How does a protein grip a surface made largely of strands and loops? This site, on a bacterial DUF971 domain-containing protein, mixes hydrophobic side chains and a few charges with backbone groups that need hydrogen-bond partners. The binder is a nanobody, numbered sequentially along its chain. All structures and binding effects here are model predictions, and experiments might show otherwise.

Target sequence: MVTLPTGFELAPQARELILTWTDGEVTRHDYTELRRLCPCANCEIERDKVRQSMGLRIISGTRPHPAAPLLLKVEPVGRYALRFEWEDGHSAGIYPFAFLREHRLE

Starting nanobody: EVQLVESGGGLVQPGGSLRLSCAASDYVSSFYFIGWYRQAPGKGREFVAAIYLGDFLEYADSVKGRFTISRDNSKNTVYLQMNSLRAEDTAVYYCAANESFNRLGLYWGQGTQVTVSS

Backbone model:
């Protein structure tokens, strides 16, 4: 079905992005997971290098950092995705709506 | 704040047509999202059609091919042309908008009743 974001809110204390959608759903997204799963070309290349390294263990979602970067800006891209700008300066990720609906907090 | 006023509802026979209008207090050409929802008695509001990012027309599957959303920027008005109406289209129709993509929720009009009855 056609499912588009109708709005968003940043919850920096919880480090969550909140989205509302045309179907009336509300989804919540953890900054750490969104940043870790950034689908931009450089981030995908980096993840591929780590996965293809001999003997290296990939520890998804368990990075031992005190805090994920804050999500600073959310912009629509066409009718299919959102672009995020992060506190660490990264802004190349374009996250399809279907991806966001799949990678949501319970 | 955006104000939205719907008009054009009424009683129509199955197979008939109606055109709904939504007059907006701000320029509709610049809206992130403006469109139509409907709510039948005892049900939640359901998406019908919208103009997204000023250019993209989106429709619920249940109305594709029968309903057409359009706008007239000179009148600051969005229309919903409803053809081949069926009993299940009976509902209060609401205009809904978010002027910019930076807040939760939608502004809503007061609604206009559409009744499809023989």
């Amino acid at each position: 079905m056609v499912t588009l974001p109708t709005g968003f809110e940043l919850a920096p204390q919880a480090r969550e992005l909140i989205l509302t959608w045309t179907d009336g759903e509300v989804t919540r997204h953890d900054y750490t997971e969104l940043r870790r799963l950034c689908p931009c070309a450089n981030c995908e290349i980096e993840r591929d290098k780590v996965r293809q390294s001999m003997g290296l263990r990939i520890i998804s979602g368990t990075r031992p950092h005190p805090a994920a970067p804050l999500l600073l800006k959310v912009e629509p891209v066409g009718r299919y995705a959102l672009r995020f700008e992060w506190e660490d300066g990264h802004s190349a990720g374009i996250y399809p709506f279907a991806f966001l609906r799949e990678h949501r907090l319970e | 704040e955006v104000q939205l006023v719907e008009s054009g509802g009424g009683l129509v026979q199955p197979g008939g047509s109606l055109r709904l209008s939504c007059a907006a207090s701000d320029y509709v050409s610049s809206f992130y999202f403006i469109g139509w929802y409907r709510q039948a008695p005892g049900k939640g509001r359901e998406f019908v059609a919208a103009i997204y990012l000023g250019d993209f027309l989106e429709y619920a599957d249940s109305v594709k091919g029968r309903f057409t959303i359009s706008r007239d920027n000179s009148k600051n008005t969005v229309y919903l042309q409803m053809n081949s109406l069926r009993a299940e289209d009976t509902a209060v129709y609401y205009c809904a908008a978010n002027e910019s993509f930076n807040r939760l929720g939608l502004y809503w009009g007061q609604g206009t009743q559409v009744t499809v009855s023989s």

Every mutation is in the nanobody and is judged against the baseline, the best design so far.

## Leu53Pro

The first variant, Leu53Pro, is predicted to bind far more loosely than the starting baseline. In CDR2, Leu53 rests against target Pro76 and Gly78, whereas the proline variant cannot be placed reliably on the target. Proline shortens the side chain and restricts the backbone, and either could unsettle the loop.

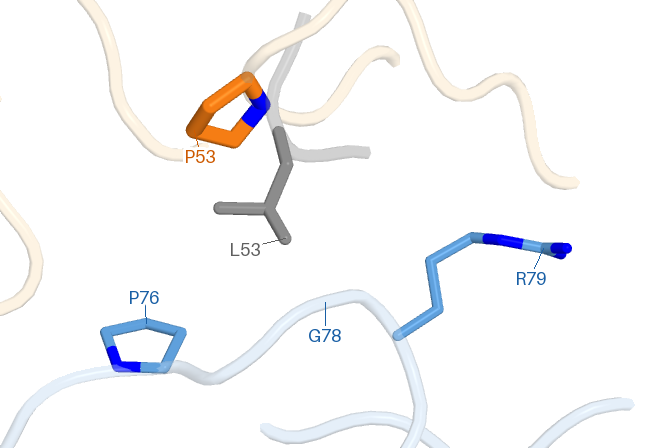
Leu53Pro near target Pro76, Gly78 and Arg79, with the old side chain gray, the new one orange and target residues blue. These views use one predicted model apiece and draw its polar contacts as dashes; a bond that most other predictions lack is treated as absent in the text.

## Glu58Val

The Glu58Val variant is predicted to bind more avidly and becomes the baseline. Glu58, in CDR2, touches target Val2 and Leu4 and forms a salt bridge with target Arg79. Valine keeps only the Leu4 contact, while nanobody Phe101 gains a backbone hydrogen bond to target Phe8. A nonpolar neighbor may suit Leu4 well enough to outweigh the lost salt bridge.

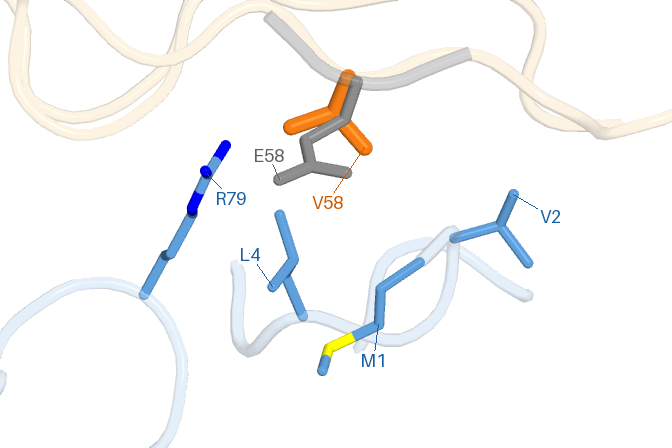
Glu58Val with target Met1, Val2, Leu4 and Arg79.

## Tyr32Lys

Tyr32Lys seems not to matter for predicted binding, so tyrosine stays. This CDR1 ring lies against target Pro5, Thr6 and Pro76 and hydrogen-bonds to the Pro5 backbone. Lysine makes no lasting contact, but nanobody Tyr52 trades target Arg79 for Pro5 and takes over the hydrogen bond, perhaps compensating.

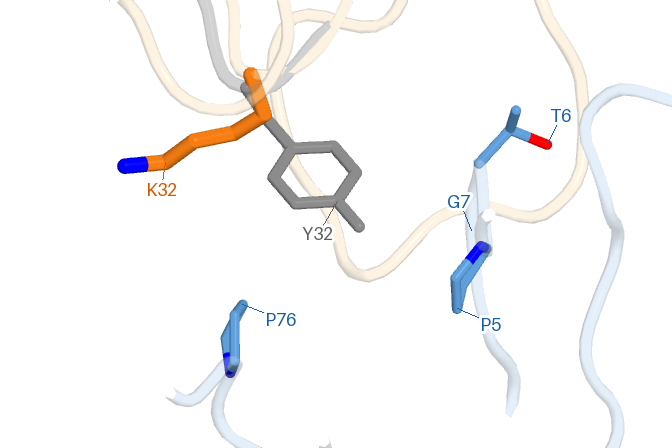
Tyr32Lys with target Pro5, Thr6, Gly7 and Pro76.

## Phe101Met and Asn102Glu

With Phe101Met and Asn102Glu together, the model gives a tighter binder, and both are carried forward. In CDR3, methionine keeps phenylalanine's contacts with target Pro5, Phe8, Val74, Pro76 and Leu82 and its backbone bond to Phe8, but leaves Thr6 and Gly7. Glu102 touches target Phe8 as asparagine does, and nanobody Val58 now reaches target Val2. Flexible methionine may fit this hydrophobic patch better, though neither mutation can be credited alone.

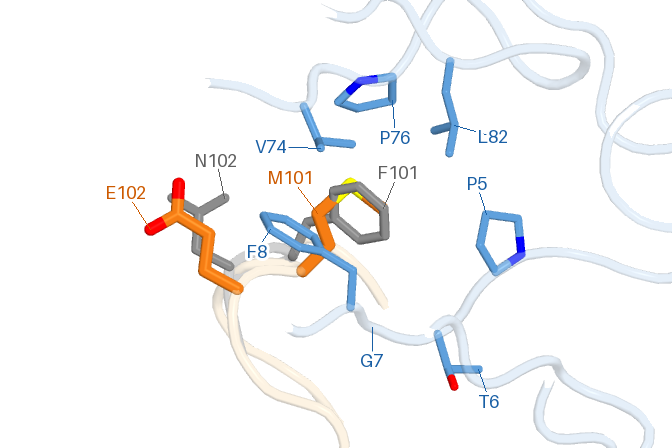
Phe101Met and Asn102Glu with target Pro5, Phe8, Val74, Pro76 and Leu82.

## Asn98Leu

The Asn98Leu variant is expected to bind far less avidly than the baseline. Asn98, in CDR3, hydrogen-bonds to the backbone of target Thr6. Leucine is similar in size but cannot make that bond, which may be why no dependable bound arrangement emerges.

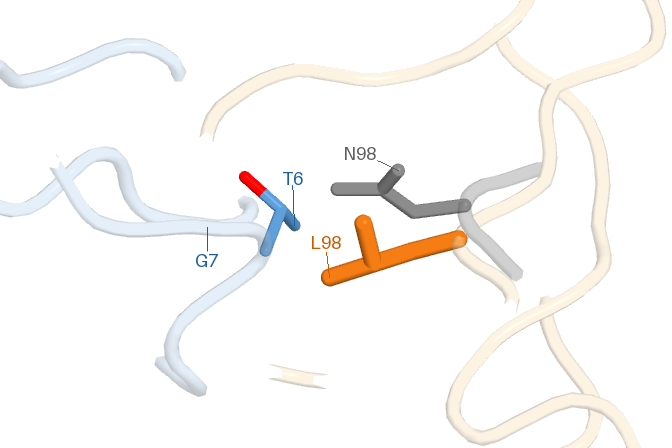
Asn98Leu with target Thr6 and Gly7.

## Tyr52Trp and Glu102Val

Tyr52Trp with Glu102Val seems to hurt predicted binding. Tyr52, in CDR2, touches target Leu4 and Arg79. Tryptophan keeps Leu4, leaves Arg79, reaches target Pro5 and Phe97, and hydrogen-bonds to the Pro5 backbone. Val102 still meets target Phe8, but nanobody Met101 loses Pro5 and Leu82. Gains at one position can come with losses elsewhere, and either mutation could be responsible.

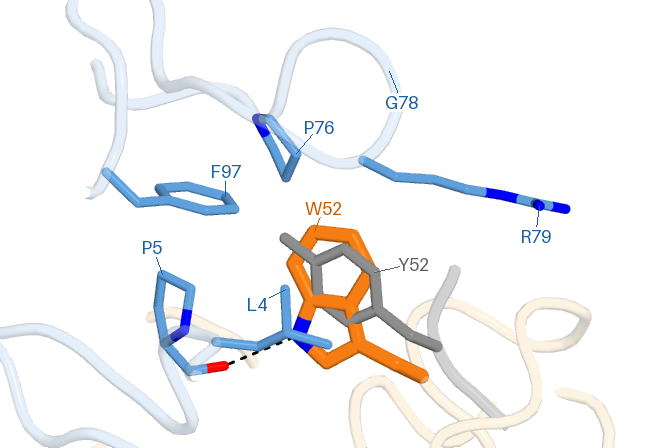
Tyr52Trp with target Leu4, Pro5, Arg79 and Phe97.

## Glu102Tyr

Next is Glu102Tyr, modelled to bind as tightly as the baseline, which is retained. Tyrosine touches target Phe8 just as glutamate does, so a negative charge appears dispensable here. Nanobody Met101 again loses target Pro5 and Leu82, so that loss need not be costly.

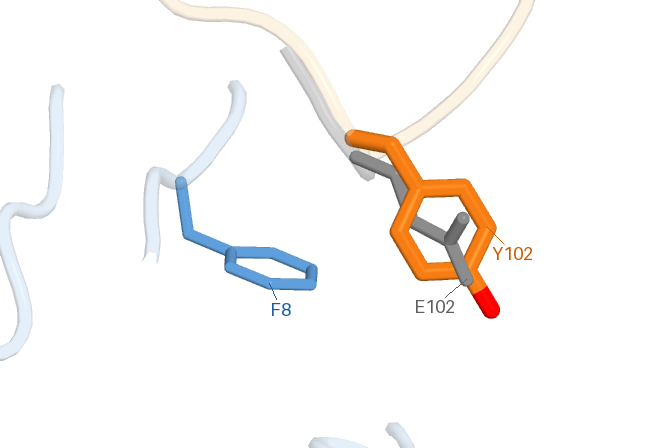
Glu102Tyr beside target Phe8.

## Phe56Arg and Glu102Leu

The variant carrying Phe56Arg and Glu102Leu is predicted to bind far less avidly. In CDR2, Arg56 keeps phenylalanine's contacts with target Gly78 and Arg79. Leu102 stays against target Phe8, while nanobody Met101 loses target Val74. Repulsion between the arginines is conceivable, but this pair cannot separate it from leucine's effect.

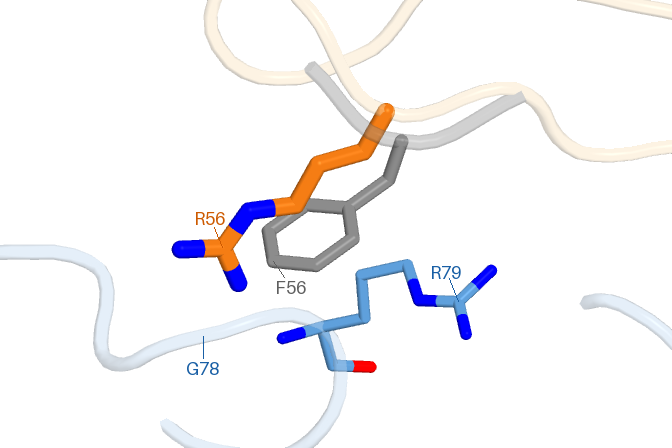
Phe56Arg with target Gly78 and Arg79.

## Tyr52Glu

Tyr52Glu seems to hurt predicted binding badly. Tyrosine spans target Leu4 and Arg79, while with glutamate the model finds no convincing complex. Although a carboxylate could in principle pair with Arg79, losing the ring and placing a charge beside Leu4 probably costs more.

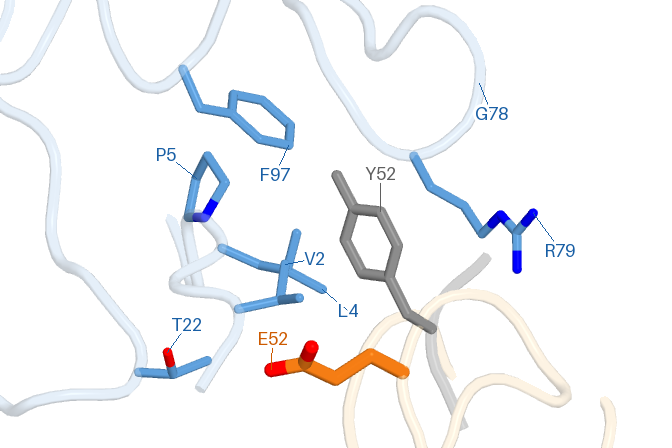
Tyr52Glu with target Val2, Leu4, Pro5, Arg79 and Phe97.

## Ser100Glu

Evaluating Ser100Glu gives a binder predicted to be tighter, and it becomes the baseline. Neither serine nor glutamate keeps steady contact with the target from this CDR3 position, so contacts do not explain the gain. An effect on loop shape or overall charge is possible.

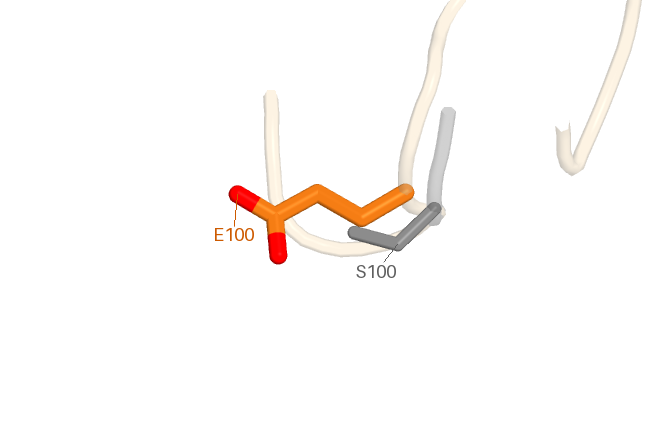
Ser100Glu, with no target residue close enough to be drawn.

## Glu102Leu

The Glu102Leu variant is expected to bind far less avidly than the baseline. Both side chains touch target Phe8, so contacts offer no explanation. Since asparagine, glutamate and tyrosine are all tolerated, this position may need a polar group. Leucine could also account for the earlier loss alongside Phe56Arg, leaving arginine's effect unknown.

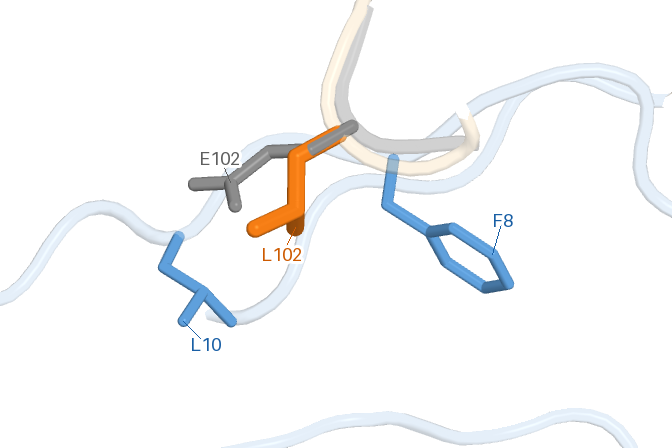
Glu102Leu with target Phe8 and Leu10.

## Tyr32His

Tyr32His seems to weaken predicted binding. Histidine gives up tyrosine's contacts with target Pro5 and Thr6, including the hydrogen bond, and nanobody Tyr52 again shifts from target Arg79 to Pro5. Lysine causes much the same rearrangement in an earlier baseline without penalty, so these contacts do not explain the difference.

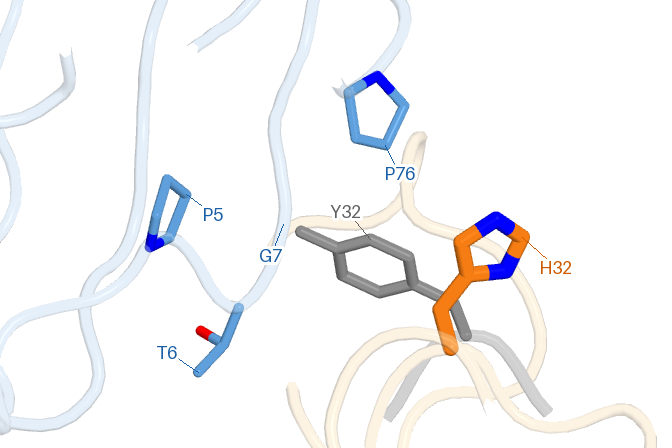
Tyr32His with target Pro5, Thr6, Gly7 and Pro76.

## Leu104Tyr

For Leu104Tyr, computed binding is as tight as the baseline's, and leucine stays. This CDR3 residue lies across target Phe8, Glu9, Ile18 and Thr20, with a backbone hydrogen bond to Thr20. Tyrosine loses that bond and the Phe8 contact but reaches target Val26, apparently an even trade.

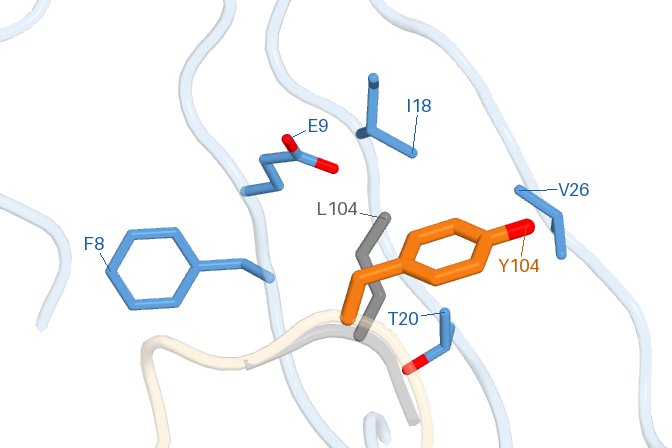
Leu104Tyr with target Phe8, Glu9, Ile18, Thr20 and Val26.

## Tyr52Ile

The Tyr52Ile variant is predicted to bind less avidly. Isoleucine keeps target Leu4 but not Arg79, and nanobody Met101 loses target Val74. Hydrophobicity alone seems insufficient: tyrosine's long, flat side chain may be better shaped to span Leu4 and Arg79.

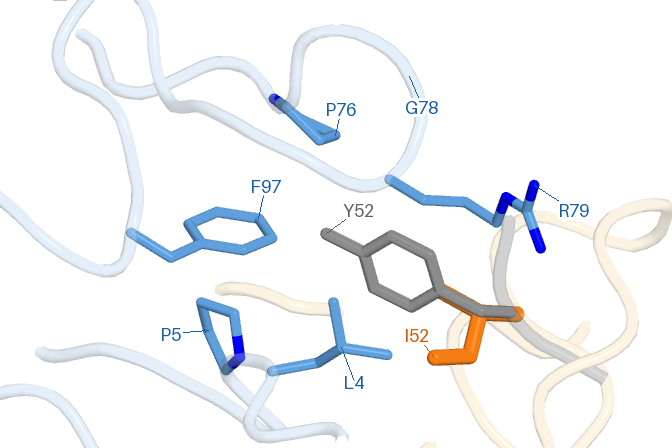
Tyr52Ile with target Leu4, Pro5, Arg79 and Phe97.

## Tyr59Arg

Tyr59Arg seems to make no difference to predicted binding and is not kept. Either side chain at this CDR2 position only grazes target Val2, which plausibly leaves room for very different chemistry.

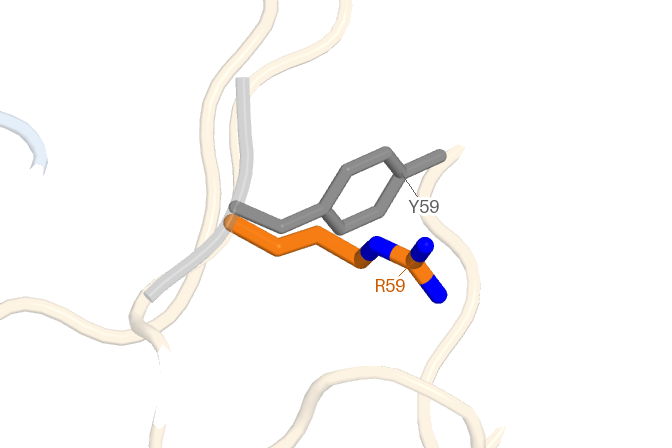
Tyr59Arg, with no target residue near enough to be shown.

## Tyr59Val and Asn98Ala

Combining Tyr59Val and Asn98Ala gives a binder predicted to be far looser. Val59, like tyrosine, just brushes target Val2. Ala98 loses the hydrogen bond to target Thr6, and nanobody Leu104 loses its backbone bond to target Thr20. The earlier single mutations make position 98 the likelier cause, though this pair does not isolate it.

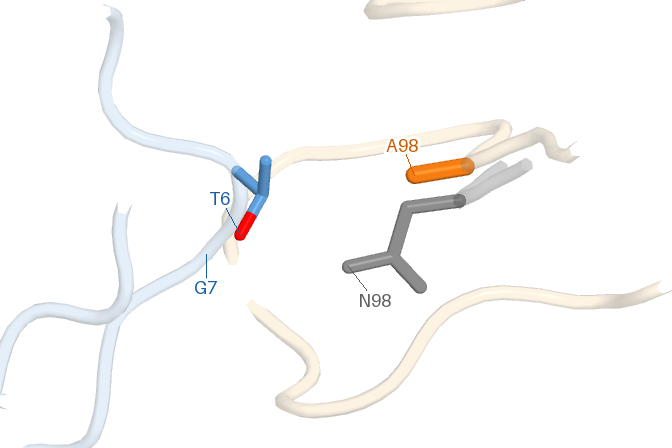
Asn98Ala with target Thr6 and Gly7.

## What this target wants

The best design carries Glu58Val, Ser100Glu, Phe101Met and Asn102Glu. Its interface is modelled with confidence, and it is predicted to bind far better than the starting nanobody.

Final nanobody: EVQLVESGGGLVQPGGSLRLSCAASDYVSSFYFIGWYRQAPGKGREFVAAIYLGDFLVYADSVKGRFTISRDNSKNTVYLQMNSLRAEDTAVYYCAANEEMERLGLYWGQGTQVTVSS

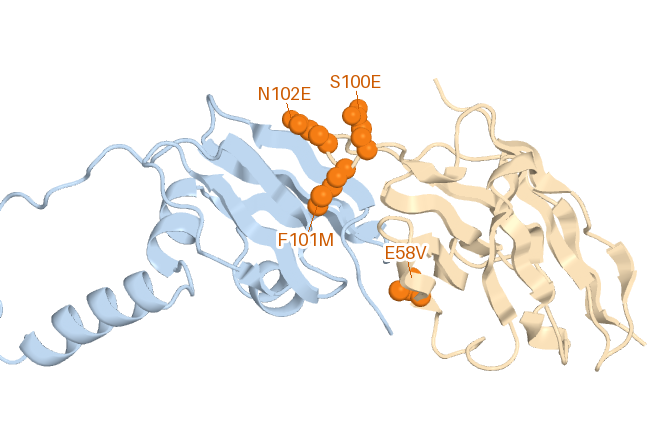
The final complex, with the target pale blue, the nanobody pale orange and side chains that differ from the start as orange spheres.

The predictions favor a CDR3 that hydrogen-bonds to the target backbone, through Asn98 to Thr6 and through the backbones of Met101 and Arg103 to Phe8. Position 101 supplies a hydrophobic side chain for the target patch around Val74, Pro76 and Leu82, and position 104 accepts leucine or tyrosine. Glutamate is favored at 100, and a side chain with a polar group at 102.

In CDR2, they favor Tyr52 across target Leu4 and Arg79, Leu53 against target Pro76, and valine over glutamate at 58. Position 59 looks permissive, while CDR1's Tyr32 can give way to lysine but less well to histidine. The predictions argue against proline at 53, glutamate or isoleucine at 52, leucine at 102, and side chains at 98 that cannot hydrogen-bond.